Biochemist: The target is a DUF6894 domain-containing protein from Methylobacterium: MPRFYFDLDDGRHSTPDEEGGDHVDAEAARKELVGSLAQMANDQLPDGNVRDFYGILKDANGKALFKATISLRSGWIT

The starting nanobody, numbered sequentially along its chain, is: QVQLVESGGALVQPGGSLRLSCAASGFTDDTARMSWYRQAPGKEREWVAAIIIEFDITSYEDSVKGRFTISRDDARNTVYLQMNSLKPEDTAVYYCARLVSSGRRAAEYWGQGTQVTVSS

The predicted pose of the binder on its target:
């Protein structure tokens, strides 16, 4: 199975994935990246009215294949 | 060879403004995180702001939100920090940093710093 790498960033720190993981294909890896990003947001929100989380999917050669963000934009309606 | 060079540090009065620049050269990556850090005398270096180049996403430490703005000029390969409403507690050496991640490797590169002094 091909190996893929997830770089995750919570706005303050980027955590490069130096270990990686084996996946059936890039679509399976993409789904896992998005799930990991959603879990990161779940663990850290709420934290103010504006937060961004992002992830990059890379192949074994370091080529970026897919990017995703989860963003909170919120405020009281006046 | 890769290089980051900060400029724009100066002495200013409280309430004043400065724009810092970080010129990058020799980098070939597309997914870099560019950050500003600062270090006041006798203190630990602290994160100030970051820009995620590919996504055009910016983030800020709480004490600078609304006063500082990070931006990028792709044509000049330069990142800026616009600092408004400066306070004495903003006095520090300001460093830019670039996180490069490629395959199984990651490296963080630093500039030499530029001094910002906010004083009457």
């Amino acid at each position: 199975m091909p190996r893929f790498y997830f770089d995750l960033d919570d706005g303050r720190h980027s955590t490069p994935d130096e270990e990686g993981g084996d996946h059936v294909d890039a679509e399976a890896a993409r789904k896992e990246l998005v799930g990991s990003l959603a879990q990161m947001a779940n663990d850290q929100l709420p934290d103010g009215n504006v937060r961004d989380f992002y992830g990059i999917l890379k192949d074994a050669n370091g080529k970026a294949l897919f990017k995703a963000t989860i963003s909170l934009r919120s405020g009281w309606i006046t | 060879q890769v290089q980051l060079v900060e400029s724009g540090g100066a002495l200013v009065q409280p309430g004043g403004s400065l724009r810092l620049s970080c010129a990058a050269s020799g980098f070939t990556d597309d997914t870099a995180r560019m950050s500003w850090y600062r270090q006041a005398p006798g203190k630990e270096r602290e994160w100030v702001a970051a820009i995620i180049i590919e996504f055009d996403i910016t983030s800020y430490e709480d004490s600078v939100k609304g006063r500082f703005t990070i931006s990028r000029d792709d044509a000049r390969n330069t990142v800026y920090l616009q600092m408004n409403s400066l306070k004495p507690e903003d006095t520090a050496v300001y460093y830019c940093a670039r996180l490069v991640s490629s395959g199984r490797r990651a490296a963080e590169y630093w500039g030499q710093g530029t001094q910002v002094t906010v004083s009457s």

All structures and binding outcomes here are computed predictions, not assay results.

Might the binder's F55->I variant be expected to bind the target more poorly?

Structural biologist: Yes, poorer binding is expected. Neither the starting binder nor this CDR2 variant can be placed reliably on the target, so contacts cannot explain why. F55 stays.

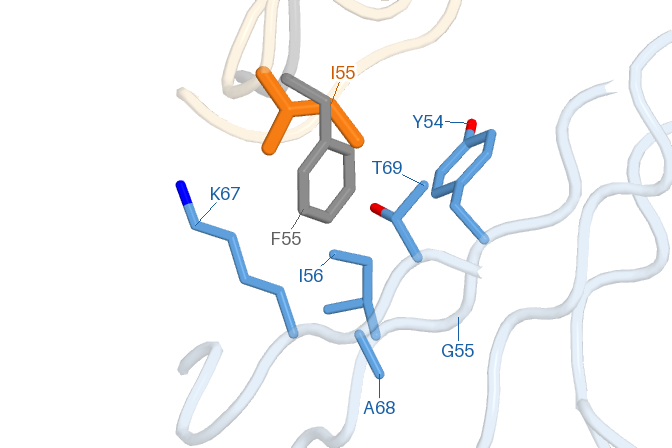
F55->I near target Y54, I56 and K67, with the old side chain gray, the new one orange and target residues blue. Only one of the repeated predictions is pictured each time, with dashes for its possible hydrogen bonds; some don't hold up in repeat predictions, and the text doesn't count them.

Biochemist: Suppose I introduce I52->L/A107->E. What happens to binding?

Structural biologist: Predicted binding increases, and this becomes the parent sequence. A credible pose emerges, with L52 in CDR2 against target strand residues D9 and Y54. E107 in CDR3 makes no lasting contact, which points toward the leucine, though the mutations are not separated.

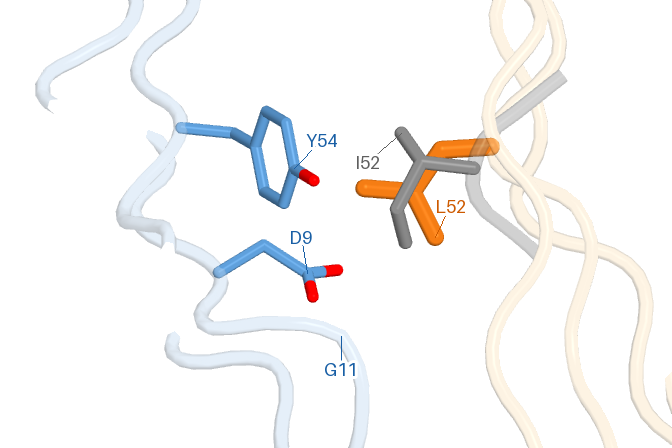
I52->L beside target D9, G11 and Y54.

Biochemist: Evaluate the effect of G103->R on affinity.

Structural biologist: Predicted affinity decreases. G103 in CDR3 only brushes the target. With arginine there, the backbone hydrogen-bonds to target Y5, but binder A106 loses its backbone bond to target E18. The long side chain may displace the loop.

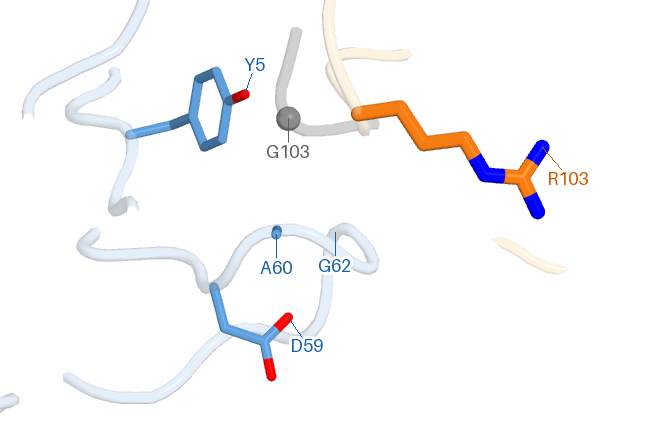
G103->R near target Y5, D59 and G62.

Biochemist: Is F55->G a gain or a loss for binding, in your view?

Structural biologist: A large predicted loss. The binder's F55 ring rests against target Y54, I56 and K67, and with glycine no reliable pose remains. Removing the ring probably strips out important nonpolar packing, and may loosen CDR2 too.

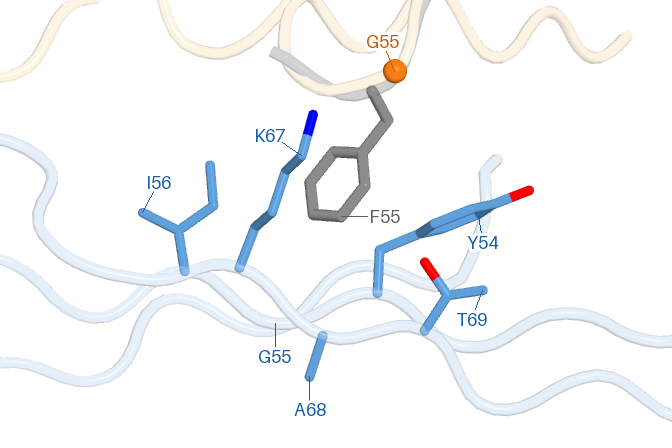
F55->G laid onto the earlier pose, near target Y54, I56 and K67.

Biochemist: Does E54->L make this a better binder?

Structural biologist: Yes, it is predicted to, and it joins the parent sequence. This CDR2 residue keeps its packing on target I56 and its backbone hydrogen bond to K67, while giving up packing on that lysine. Leucine plausibly suits the nonpolar isoleucine better than a carboxylate, which is costly to withdraw from water.

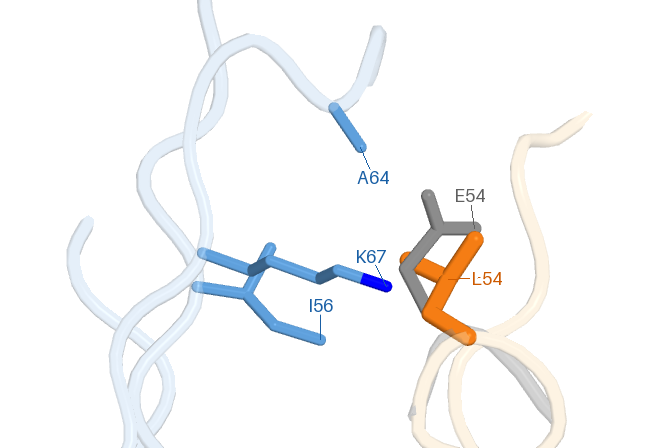
E54->L beside target I56, A64 and K67.

Biochemist: Might R33->G/G103->E bind more poorly?

Structural biologist: Yes, far poorer binding is expected, with no dependable pose. R33 in CDR1 forms a salt bridge with target D9, hydrogen-bonds to the R12 backbone and lies against S14. Glycine has no side chain for this, and binder E103 adds negative charge near target D17 and E18. Either could contribute.

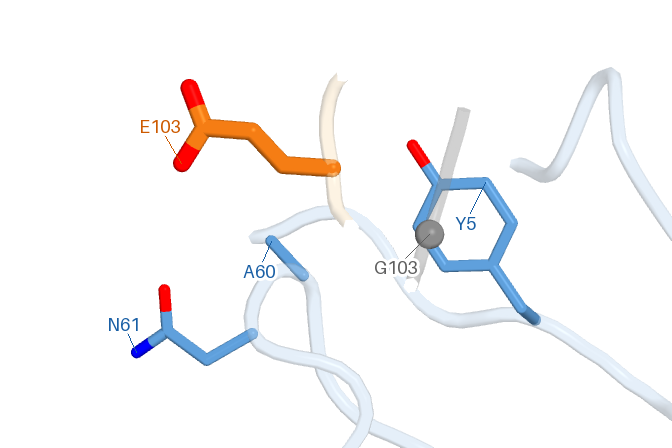
G103->E laid onto the earlier pose, near target Y5, A60 and N61.

Biochemist: What happens to binding with S102->T?

Structural biologist: Predicted binding stays put, and so does the parent sequence. This CDR3 serine skims target A60 and G62, and threonine merely grazes those and N61. The extra methyl group apparently finds little to grip.

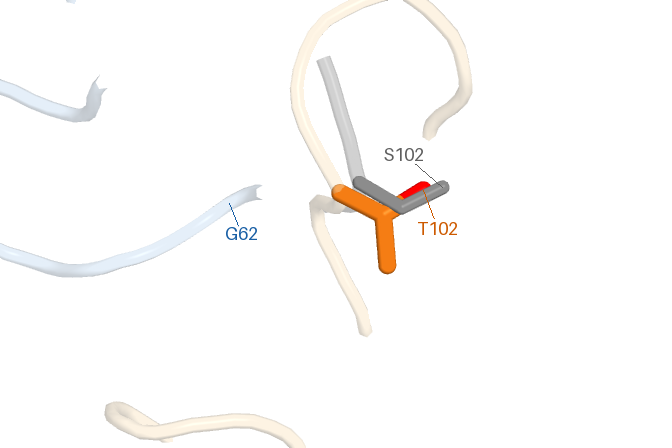
S102->T near target G62.

Biochemist: Evaluate the effect of R33->L/S59->H on affinity.

Structural biologist: Computed affinity falls sharply, and the pose shifts. Binder L33 touches target S14 and P16 but cannot form the D9 salt bridge. In CDR2, H59 trades serine's hydrogen bond to the target G11 backbone for bonds to D9 and the R12 backbone. Binder D29, D30 and L52 gain contacts, while W47, S101 and A106 lose some. The missing salt bridge is a plausible cause, though not an isolated one.

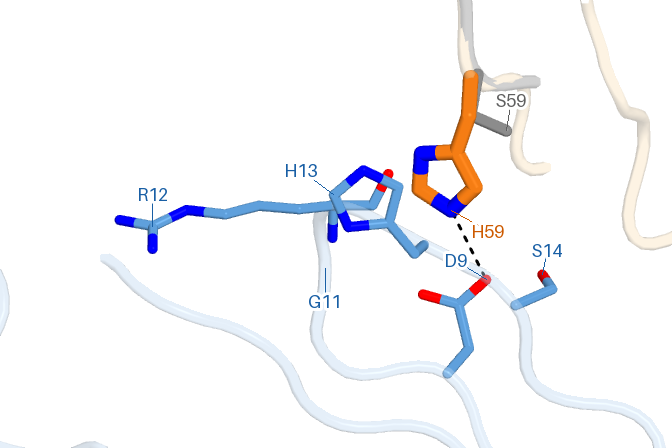
S59->H near target D9, G11, R12 and H13, with the old binder laid onto the new pose.

Biochemist: Is L52->I/I57->L a gain or a loss?

Structural biologist: A large loss, by prediction. Binder residue 52 keeps target Y54 but loses D9, while residue 57, also in CDR2, stays on Y54. Binder L54 and F55 add packing on target K67 and A68, respectively. Isoleucine's branch near the backbone may fit poorly at 52, but this candidate cannot apportion blame.

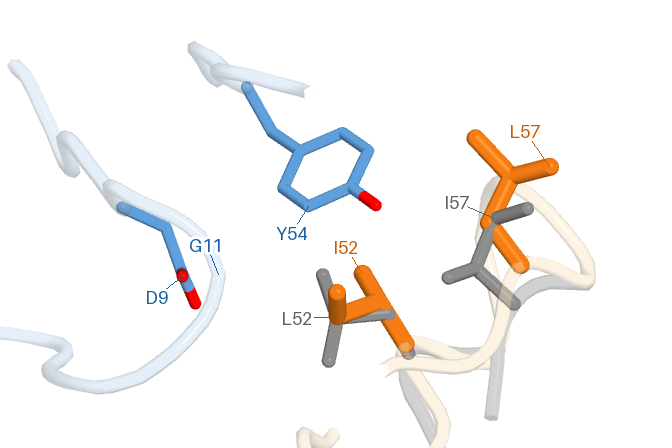
L52->I/I57->L beside target D9, G11 and Y54.

Biochemist: Does R33->E make this a better binder?

Structural biologist: No, a far worse one is predicted, without a trustworthy pose. Glutamate puts a negative charge where arginine pairs with target D9, probably turning attraction into repulsion. This single mutation supports a role for losing R33 in the earlier double mutants.

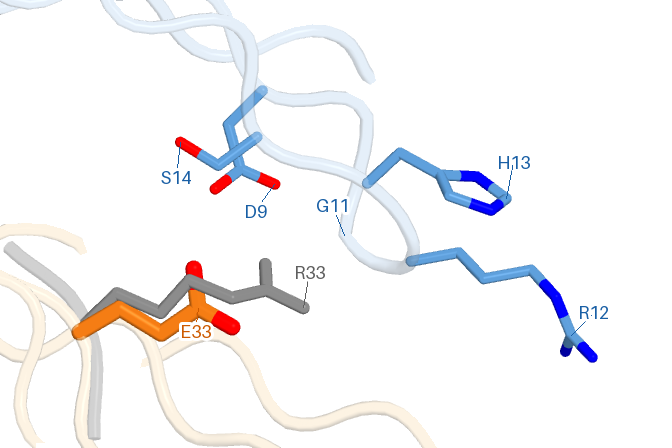
R33->E laid onto the earlier pose, near target D9, R12 and S14.

Biochemist: Might L52->I/G103->A be expected to bind more poorly?

Structural biologist: Yes, much poorer binding is expected. Yet binder I52 still touches target D9 and Y54, and binder A103 gains a backbone hydrogen bond to target Y5 and packs against Y5, A60 and N61. The contacts don't explain the drop, although both candidates carrying L52->I fare badly.

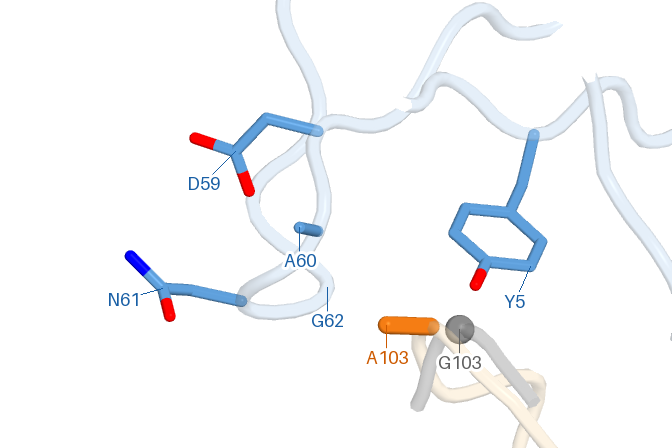
G103->A beside target Y5, A60 and N61.

Biochemist: If I introduce S101->Q, what happens to binding?

Structural biologist: Modelled binding decreases. This CDR3 position exchanges its backbone hydrogen bond to target K58 for packing on Y5. Binder D30 picks up bonds to target K58 and G62, so the longer glutamine may force a less favorable arrangement of the loops.

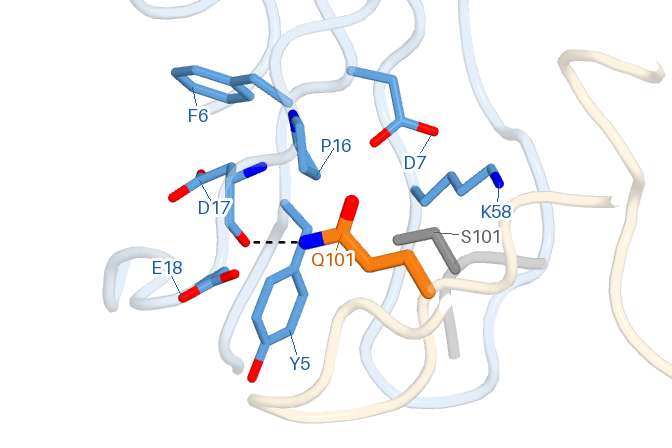
S101->Q near target Y5, D7 and K58.

Biochemist: Evaluate what L52->S does to affinity.

Structural biologist: Predicted affinity decreases. Serine reaches target Y54 but not D9, and binder L54 loses its backbone bond to target K67, despite added packing elsewhere in CDR2. Leucine's size and shape seem to help seat this loop.

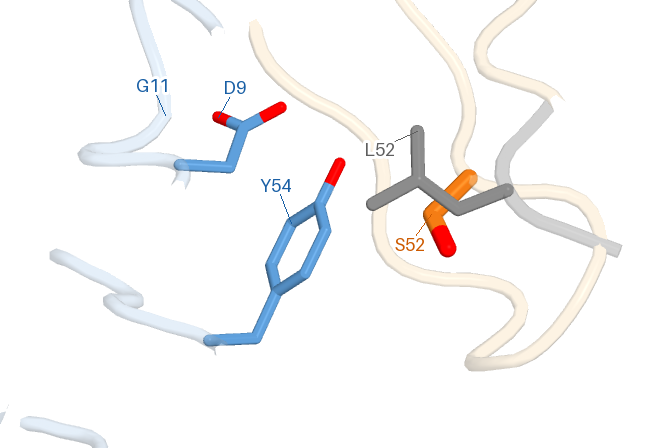
L52->S near target D9, G11 and Y54.

Biochemist: Would you call I57->S a gain or a loss?

Structural biologist: A predicted gain, carried into the parent sequence. Serine still touches target Y54, while the binder's framework W47 gains packing on target G11, and binder L54 on target K67. A smaller residue may let its neighbors settle closer.

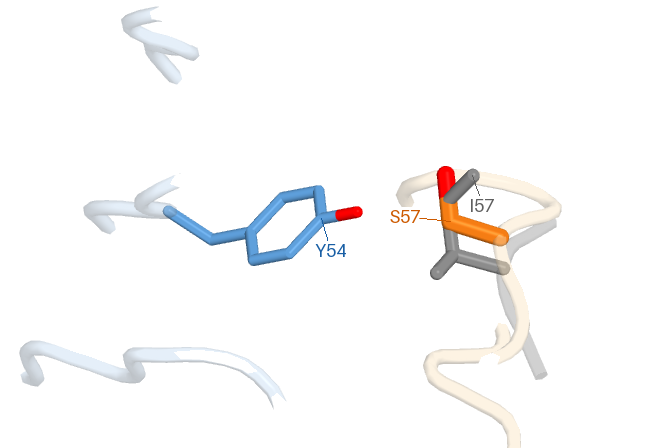
I57->S beside target Y54.

Biochemist: Does A106->K improve the binder?

Structural biologist: No, it is predicted to be worse. In CDR3, lysine gains a salt bridge with target D7 and keeps P16, but loses alanine's packing and backbone bond with E18. Binder W47 also comes off target G11, and binder L99 off target P16. The charge pair apparently cannot repay the disturbed fit.

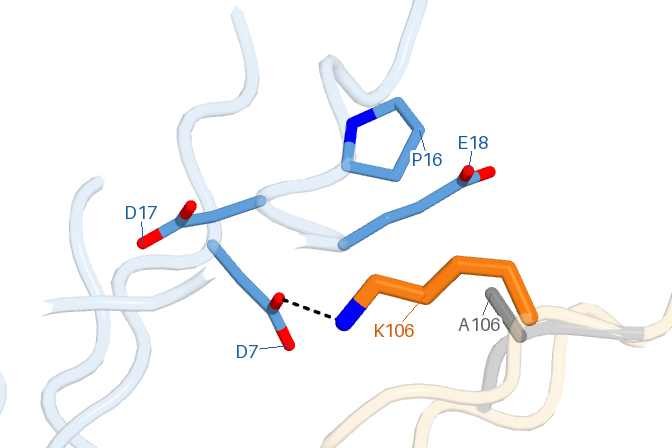
A106->K near target D7, P16 and E18.

Biochemist: Might L52->V/R104->S bind more poorly?

Structural biologist: Yes, far poorer binding is expected. Valine keeps target Y54 but misses D9, while CDR3 position 104 touches target Y5 either way. Binder S57 gains a hydrogen bond to target Y54, but binder T31, W47 and S101 all lose contacts. That fits a preference for leucine at 52, though R104->S may contribute.

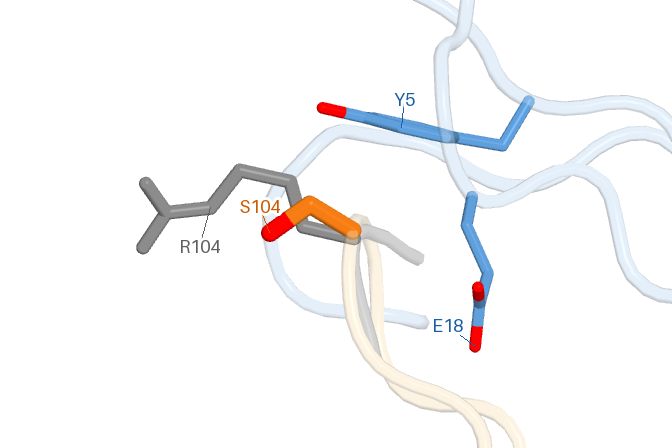
R104->S near target Y5 and E18.

Biochemist: What happens to binding with R104->N?

Structural biologist: Predicted binding holds about level, and the parent sequence is unchanged. Asparagine lies against target Y5 as arginine does, suggesting that this contact needs no positive charge.

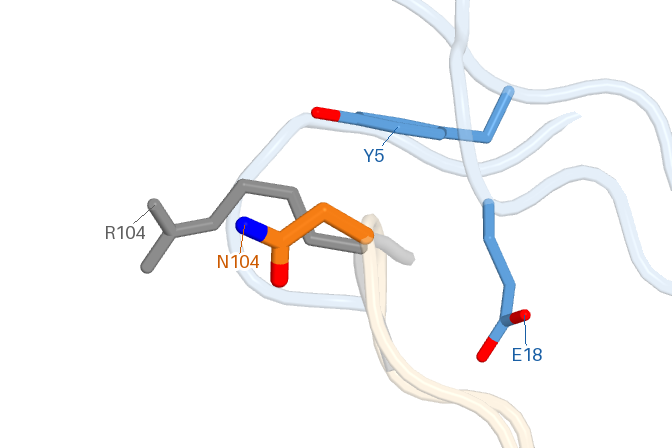
R104->N near target Y5 and E18.

Biochemist: Evaluate the effect of G103->A alone.

Structural biologist: There is no discernible effect on predicted affinity, so glycine stays. Alanine adds packing on target Y5 and A60, while binder T31 loses its hold on target K58, perhaps an even trade. This implicates L52->I in the earlier pairing, although the parent sequence has since changed.

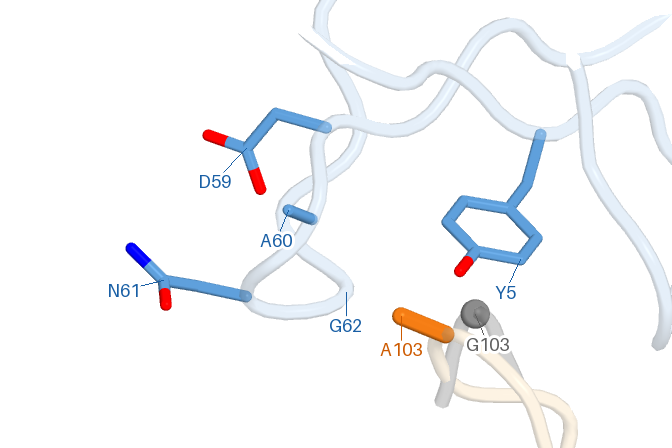
G103->A near target Y5, A60 and G62.

Biochemist: Is T31->Y/F55->W a gain or a loss?

Structural biologist: Seemingly a loss, as modelled. In CDR1, tyrosine keeps target I56 and reaches A64, but forfeits threonine's packing and hydrogen bond with K58. Tryptophan leaves target I56 while adding G55 and a hydrogen bond to T69. Either larger ring could be responsible.

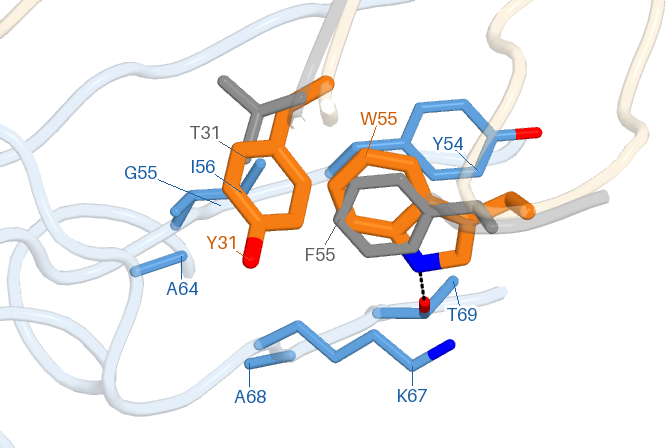
T31->Y/F55->W near target Y54, I56, A64, K67 and T69.

Biochemist: Which design is best overall?

Structural biologist: The one carrying I52->L/E54->L/I57->S/A107->E. It is predicted to bind far better than the start, with moderate confidence in its interface: QVQLVESGGALVQPGGSLRLSCAASGFTDDTARMSWYRQAPGKEREWVAAILILFDSTSYEDSVKGRFTISRDDARNTVYLQMNSLKPEDTAVYYCARLVSSGRRAEEYWGQGTQVTVSS

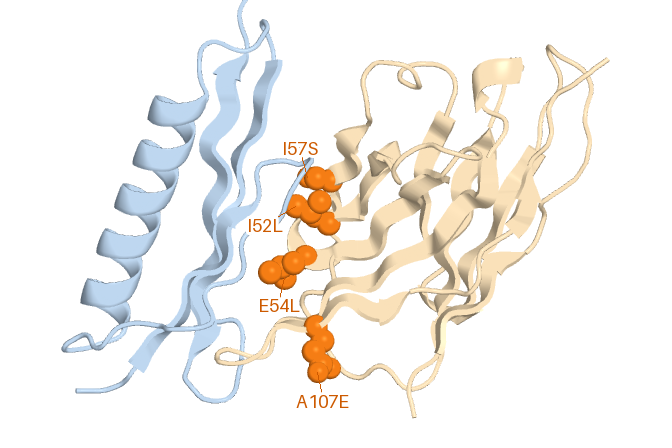
The final complex, with the target pale blue, the binder pale orange and side chains that differ from the start as orange spheres.

Biochemist: What does this target want from a binder?

Structural biologist: The predictions favor arginine at binder position 33, pairing with target D9 and bonding to the neighboring loop's backbone. They also favor nonpolar CDR2 side chains on the target's strands: leucine at 52 against target D9 and Y54, leucine at 54 against target I56, and phenylalanine at 55 across target Y54, I56 and K67.

Around these, small binder residues seem best: serine at 57, T31 and S101 hydrogen-bonding to target K58, S59 bonding to the target G11 backbone, and A106 against target P16 and E18. Binder positions 102, 103 and 104 tolerate threonine, alanine and asparagine, respectively.

The predictions argue against replacing binder R33, reshaping L52, removing the F55 ring, or putting long side chains at 101, 103 or 106, where each new contact comes at the cost of an existing backbone hydrogen bond.